An arginine on one of the target's helices offers a binder two things at once: a positively charged tip to pair with and a long stem to lie against. It belongs to a largely helical, basic patch on a putative hydrolase or acyltransferase of the alpha/beta superfamily, from Flavobacteriales. All structures and binding effects described here are computed, not measured.

The target sequence is: MSSVRTFTFKEVTFHFTSKGSGPAILFLHGFLENKEMWNGIINGLPTALRKITVDLPGHGKSGNIGYIHTMEEMAEMVKALVDKLKLKKVFLVGHSMGGYVALAFAEKHPELVKGLVLMNSTTRADSDQKKKDRDRAIKLVKENHKSFIRNAIPHLFRPKNRRNMLEHVNHVKAEALKTSKQGIIAALEGMKIRDDREVLLHFAPYHFLFIAAKNDPVFPFEVLEDQLQANRVTPCITENGHMAHLEDFETVLTAIKKFVREN

The starting binder, an 81-residue miniprotein, is: SEEEERDKLEQARDDVKVLVEDAEYYSKAEIKAQAQKIVNIIAASGNKKVIAKVKEKGLTNATTKEQLEKLLKLLKEALAE

Predicted complex (target, then binder):
Amino acid sequence: MSSVRTFTFKEVTFHFTSKGSGPAILFLHGFLENKEMWNGIINGLPTALRKITVDLPGHGKSGNIGYIHTMEEMAEMVKALVDKLKLKKVFLVGHSMGGYVALAFAEKHPELVKGLVLMNSTTRADSDQKKKDRDRAIKLVKENHKSFIRNAIPHLFRPKNRRNMLEHVNHVKAEALKTSKQGIIAALEGMKIRDDREVLLHFAPYHFLFIAAKNDPVFPFEVLEDQLQANRVTPCITENGHMAHLEDFETVLTAIKKFVREN
Amino acid sequence: SEEEERDKLEQARDDVKVLVEDAEYYSKAEIKAQAQKIVNIIAASGNKKVIAKVKEKGLTNATTKEQLEKLLKLLKEALAE
């Protein structure tokens, strides 16, 4: 039985887990995901690491704060969790949108960061075209959020893995369908207006593990290459798609273990 | 209920659409297996008119991209009503 716990931030209830002891690792899920996505990775990590997961605003079982959930506000909620647990320094692991939240946290609270793992993410703000794409997505969500989810989730996987990993695709889809319409729209609005944080890859007082997939349908590998070469970055290149924790599980787990051990 | 019926038809439409897009990655047997699951969702919707039309057009055992496109068109038309 998972020991799911709660806390309040801005009068909204948020759900988290904490398992193990020792150095703390805080896992941040992506858009349409929830804290359960980390279960496989957490089970592969030593008991001598404290693994913490949280449902971000409007996702999983956590409530909505408002109609726009900025990456900065989500980071403030994560800070409230860090304070509640009295953590002095944490590793952060962020998947996609969770990477944006981790970057916002790490920019504002560099003294609390032991290291930052970006998985299938980017440090850059949205291009003008990407902002238009998010506006189109918001319109589709308002019309039929379930249809939006059913179409979006399979496209996160490398095309051949939609067939080879059909049960994983269906599970991720089922979990995404638990996300409220408000939570989806608020996250899309928040992602659209986020700041560019690429400068952190060069000047932050902590190191990065940047897990980037060759066949990620969301982030073309070519667009990420400059970020992988940054001074503070250890790259980890995976072969498959956007769901590297599923599509490249052993590579991802090994890279995280090494990064935490060495930092 | 009418809401549950429509939700199942929307699920079937969305699933067929993804299968059409990925058809080149599947064998005929794999297409058939996935199409059968989709037809079962249509049947579970309780919409006798739609399932009868699927049977009439020979789409209960779809194995090709062209048959999937016909199934997609059928579902889009049903939902437009």
């Amino acid at each position: 039985m998972s020991s799911v716990r709660t806390f309040t931030f801005k009068e909204v209830t948020f759900h988290f887990t904490s398992k193990g002891s020792g150095p703390a690792i805080l896992f941040l899920h992506g858009f349409l995901e929830n804290k359960e996505m980390w279960n496989g990775i957490i089970n592969g990590l030593p008991t001598a690491l404290r693994k913490i997961t949280v449902d971000l605003p409007g996702h999983g079982k956590s409530g909505n704060i408002g109609y726009i959930h900025t990456m900065e506000e989500m980071a403030e909620m994560v800070k409230a969790l860090v304070d509640k647990l009295k953590l002095k320094k944490v590793f952060l692991v962020g998947h996609s949108m969770g990477g944006y939240v981790a970057l916002a946290f790490a920019e504002k609270h560099p003294e609390l960061v032991k290291g930052l793992v970006l998985m299938n993410s980017t440090t850059r703000a949205d291009s003008d075209q990407k902002k238009k794409d998010r506006d189109r997505a918001i319109k589709l969500v308002k019309e039929n959020h379930k249809s939006f989810i059913r179409n979006a989730i399979p496209h996160l996987f490398r095309p051949k893995n939609r067939r080879n990993m059909l049960e994983h695709v269906n599970h991720v889809k089922a979990e995404a369908l638990k996300t409220s319409k408000q939570g989806i729209i608020a996250a899309l609005e928040g992602m659209k207006i986020r700041d560019d944080r690429e400068v952190l890859l060069h000047f932050a007082p902590y190191h990065f593990l940047f897990i980037a997939a060759k066949n990620d349908p969301v982030f073309p590998f070519e667009v990420l290459e400059d970020q992988l070469q940054a001074n503070r970055v250890t790259p980890c290149i995976t072969e498959n798609g956007h769901m590297a924790h599923l599509e490249d599980f052993e590579t991802v787990l090994t890279a995280i273990k090494k990064f935490v051990r060495e930092n | 209920s009418e809401e549950e019926e429509r939700d199942k038809l929307e699920q079937a439409r969305d699933d067929v659409k993804v299968l059409v897009e990925d058809a080149e990655y599947y064998s005929k047997a794999e297409i058939k297996a996935q199409a059968q699951k989709i037809v079962n969702i249509i049947a579970a919707s309780g919409n006798k008119k739609v399932i009868a039309k699927v049977k009439e057009k020979g789409l209960t055992n779809a194995t090709t991209k062209e048959q999937l496109e016909k199934l997609l068109k059928l579902l889009k038309e049903a939902l437009a009503e």

The binder's first helix makes most of the contacts. Its Asp7 and Asp14 form salt bridges with that arginine, the target's Arg150, while Gln11 rests against it. Further along, binder Asp15 pairs with target Lys173, and binder Asp22 with target Arg162. Binder Tyr25, Tyr26 and Glu30 gather around target Arg163. Each trial alters the incumbent, the best design so far, and is compared with it.

Trial 1 changes binder Val18 to Ile and Glu56 to Gly, for a predicted gain. Both valine and isoleucine sit against the target's Pro154, and the extra carbon may cover the nonpolar ring better. Position 56 has no lasting target contact in either form, but the two effects cannot be separated. Both changes enter the incumbent.

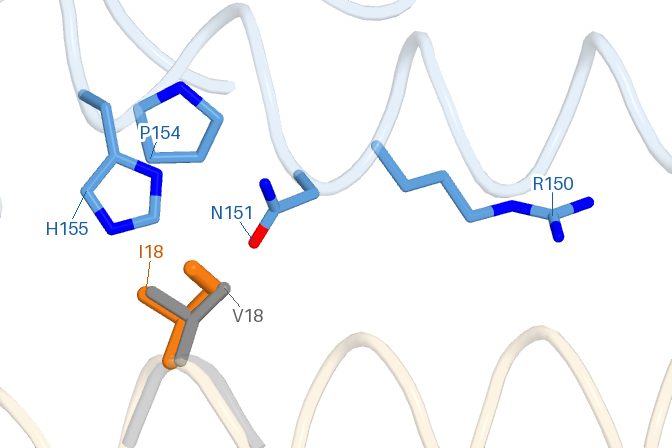
Val18 to Ile near Pro154 and His155, with the old side chain gray, the new one orange and target residues blue. Dashes in these pictures mark polar contacts in a single prediction; the discussion ignores those that don't recur across predictions.

Trial 2, Asp7 to Trp with Glu10 to Asn, is strongly disfavored by the calculation. Binder Asp7 had paired with target Arg150, and Glu10 had hydrogen-bonded to target Asn144. The variant has no reliable placement on the target, so its new contacts cannot be read. Removing two acids beside a basic surface is a plausible cause.

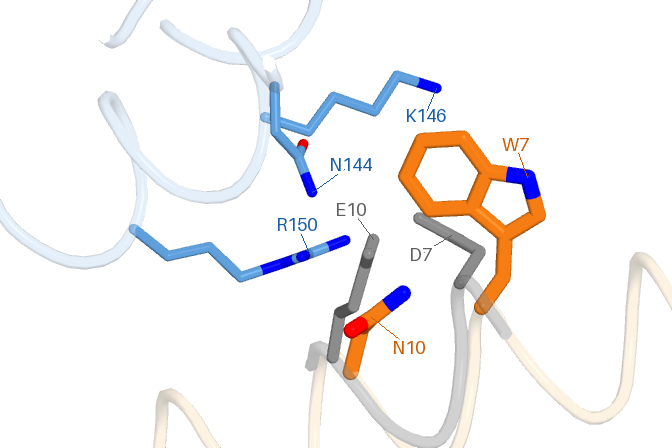
Asp7 to Trp and Glu10 to Asn, beside target Asn144, Lys146 and Arg150.

Trial 3 changes Ile18 to Met and Tyr26 to Asn, and the predicted effect is negative. Methionine keeps the contact with target Pro154 and also reaches His155, while Asn26 still lies against target Arg163. Touching more residues need not help: methionine's flexibility or the loss of the tyrosine ring could outweigh it.

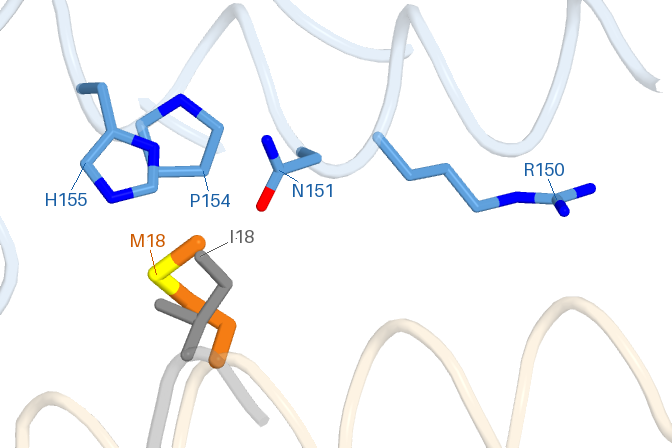
Ile18 to Met, near target Pro154 and His155.

With Glu30 to Phe and Asn40 to Ser, trial 4 is expected to be a weaker binder. Phenylalanine lies against target Arg163 but cannot replace the glutamate's salt bridge, and binder Tyr25 loses its backbone hydrogen bond to the same arginine. Position 40 makes no steady target contact, so position 30 is the likelier cause.

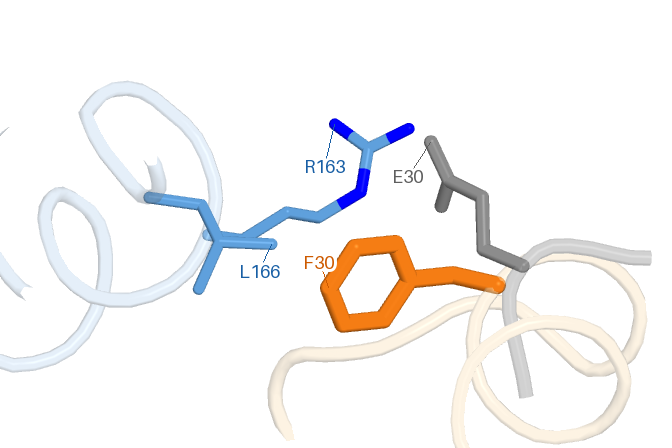
Glu30 to Phe, beside target Arg163 and Leu166.

In trial 5, Asp7 to Phe and Gln34 to Ser bring a large predicted loss. No dependable bound arrangement emerges. Binder Gln34 only grazed target Leu166, whereas Asp7 supplied a salt bridge to Arg150. As in trial 2, an aromatic ring replaces that acid, which suggests that the charge matters.

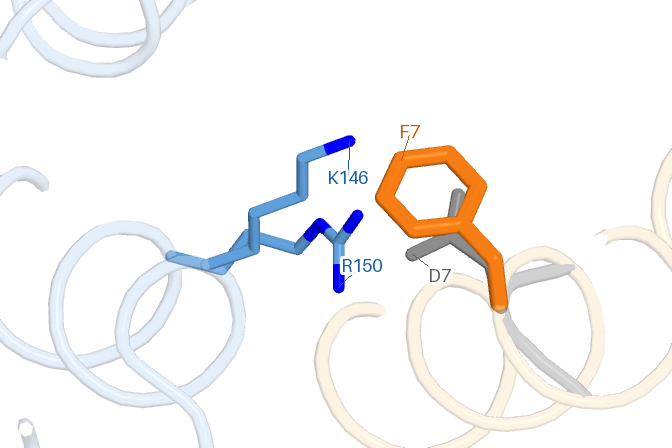
Asp7 to Phe near target Lys146 and Arg150, with the variant overlaid on the incumbent's pose.

Trial 6 changes Arg13 to Pro and Tyr26 to His, and the calculation strongly disfavors it. In the incumbent, Arg13 hydrogen-bonds to target Ser147 and Tyr26 leans on target Arg163; the variant's position is uncertain. Proline lacks the backbone NH that a helix needs, so it may distort the main binding helix, though the histidine could also contribute.

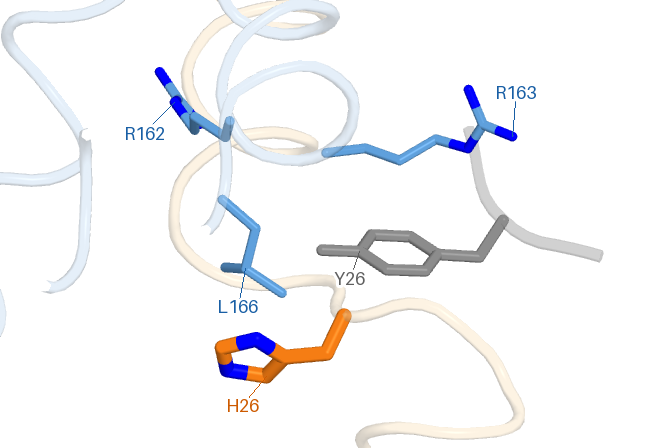
Tyr26 to His near target Arg162, Arg163 and Leu166, overlaid on the incumbent's pose.

For trial 7, Asp22 to Ile with Gln34 to Met, the predicted effect is strongly negative. The model cannot settle on a complex. Binder Asp22 both nestled against target Arg162 and paired with its charge, which isoleucine cannot do. That probably matters more than Gln34's glancing contact with target Leu166.

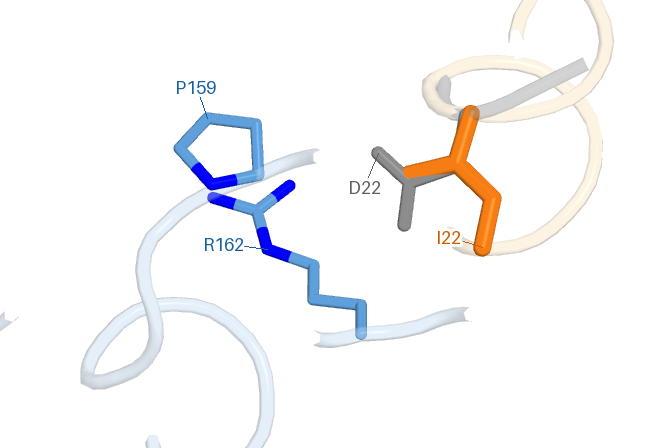
Asp22 to Ile near target Pro159 and Arg162, overlaid on the incumbent's pose.

Trial 8 returns Ile18 to Val and changes Glu30 to Phe, giving a large predicted loss. The incumbent's contacts with target Pro154 and Arg163 give way to an uncertain placement. Phe30 was less costly in trial 4, alongside Ile18, which hints that isoleucine helps hold the interface, although that trial also altered position 40.

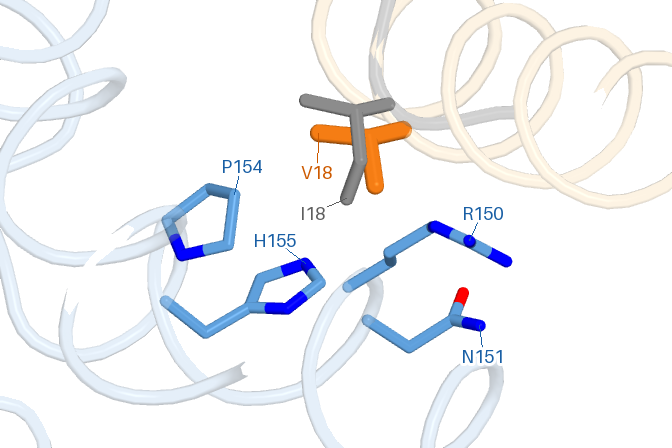
Ile18 to Val, near target Pro154 and His155.

Trial 9, Ile18 to Leu with Tyr25 to Phe, is disfavored by the calculation. Leucine still meets target Pro154. Phe25 keeps target Pro159 but loses the tyrosine's contact with Lys160 and the backbone hydrogen bond to Arg163. Binder Glu21 now presses against target His155, while Asp22 no longer packs against Arg162. These conservative changes seem to shift the fit along the helix.

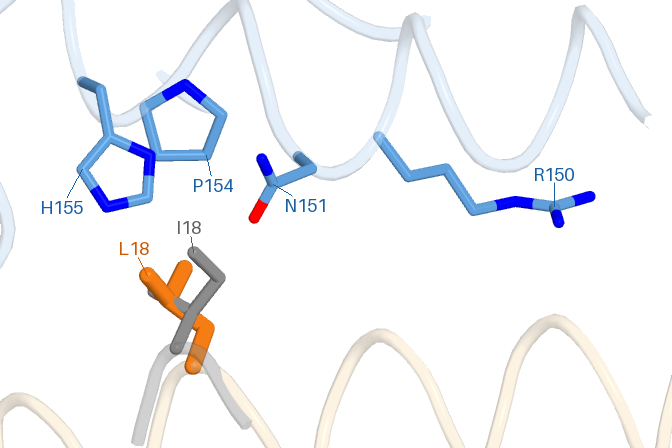
Ile18 to Leu, near target Pro154 and His155.

Changing Arg13 to Asn and Tyr25 to Asp in trial 10 yields what is expected to be a much weaker binder. No trustworthy complex is predicted. Asparagine may be too short to reach target Ser147, and aspartate lacks the ring that covered target Pro159 and Lys160. Adding negative charge is apparently not enough, even on this basic surface.

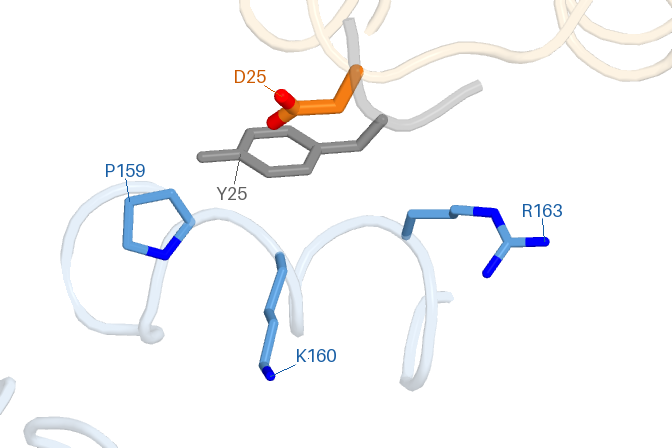
Tyr25 to Asp near target Pro159, Lys160 and Arg163, overlaid on the incumbent's pose.

Trial 11 changes Glu10 to Ala and Tyr26 to Thr, for a predicted loss. Alanine gives up the hydrogen bond to target Asn144 and only brushes the surface. Threonine still touches target Arg163, but binder Glu30 loses its salt bridge there. The tyrosine may help hold that arginine where the glutamate can reach it.

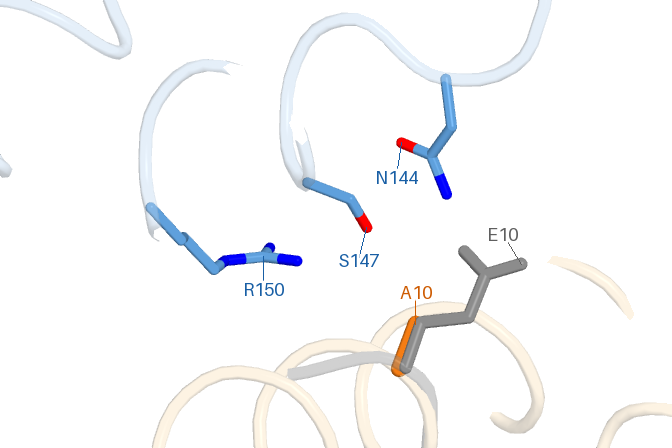
Glu10 to Ala, beside target Asn144, Ser147 and Arg150.

The calculation strongly disfavors trial 12, Gln11 to Tyr with Glu30 to Leu. Binder Gln11 had rested on target Arg150 and Glu30 had paired with Arg163, so both arginines are affected, and the variant finds no clear placement. Crowding by tyrosine and loss of the acid are both possible causes.

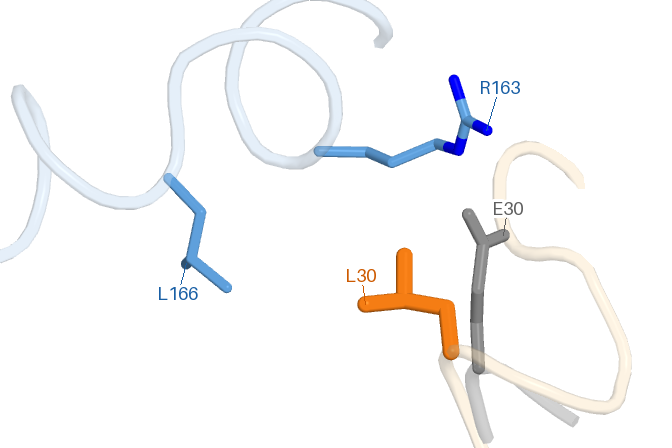
Glu30 to Leu near target Arg163 and Leu166, overlaid on the incumbent's pose.

Trial 13 changes Glu10 to Asn and Thr60 to Ala, and the predicted effect is positive. Asn10 loses the hydrogen bond to target Asn144, only skimming it, Ser147 and Arg150, and position 60 has no steady target contact. The contacts do not explain the gain. They do show that this hydrogen bond is dispensable here, which points toward Trp7 in trial 2 and Thr26 in trial 11 as the likelier liabilities. Both changes are carried forward.

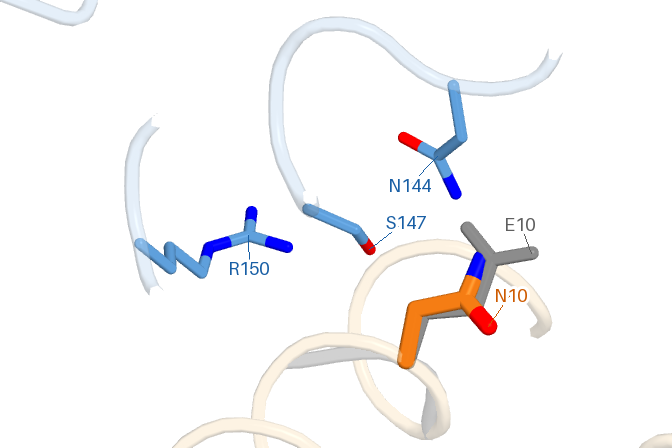
Glu10 to Asn, beside target Asn144, Ser147 and Arg150.

In trial 14, Gln11 to Leu and Ile18 to Trp produce a large predicted loss. The old side chains lay against target Arg150 and Pro154, respectively, and the new ones cannot be placed with confidence. Tryptophan may be too bulky for the space over the proline, or leucine may suit the arginine less well than polar glutamine.

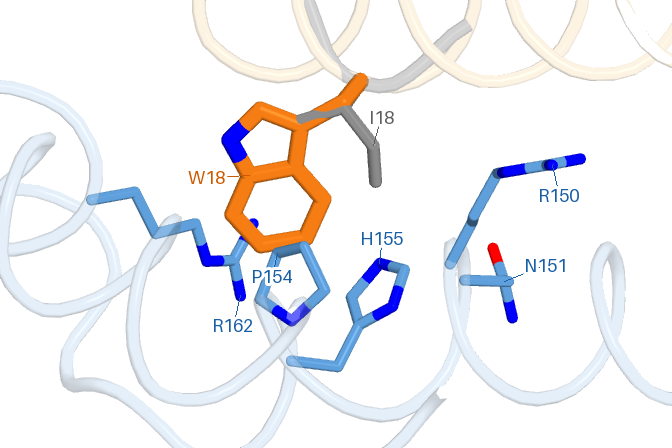
Ile18 to Trp near target Pro154, His155 and Arg162, overlaid on the incumbent's pose.

Trial 15, Leu9 to Val with Ala33 to Glu, is favored by the calculation. Neither binder position holds a steady target contact before or after, so the contacts offer no explanation. Altered packing within the binder or added negative charge might contribute. Both changes are kept.

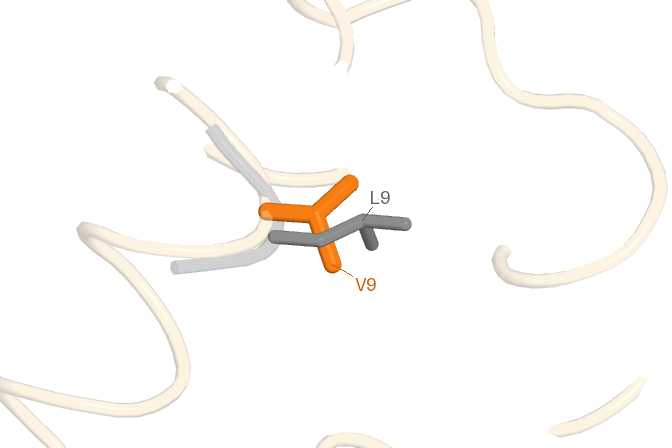
Leu9 to Val, with no target residue close enough to be drawn.

This design is the overall best, with a confidently modelled interface and far stronger predicted binding than the start. It carries Val9, Asn10, Ile18, Glu33, Gly56 and Ala60.

Its sequence is: SEEEERDKVNQARDDVKILVEDAEYYSKAEIKEQAQKIVNIIAASGNKKVIAKVKGKGLANATTKEQLEKLLKLLKEALAE

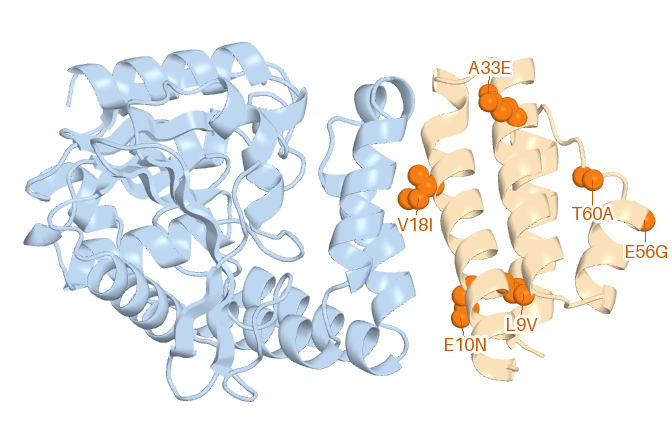
The final complex, with the target pale blue, the binder pale orange and side chains that differ from the start as orange spheres.

The predictions favor a helix that presents acids to the target's basic residues: binder Asp7 and Asp14 to Arg150, Asp15 to Lys173, and Glu21 and Asp22 to Arg162, with Glu30 reaching Arg163 from the second helix. Binder Arg13 and Lys17 add hydrogen bonds to target Ser147 and Asn151. Positions 14, 15, 17 and 21 were never varied, so their roles rest on the modelled structure alone.

Between the charges, the calculation favors close-fitting side chains: binder Gln11 against target Arg150, a medium, branched Ile18 on Pro154, Tyr25 across Pro159 and Lys160, and Tyr26 against Arg163. It disfavors variants with hydrophobic replacements for the acids at 7, 22 and 30, proline within the first helix, great bulk at 18, or smaller residues in place of the tyrosines. Because changes came in pairs, each of these preferences remains an inference.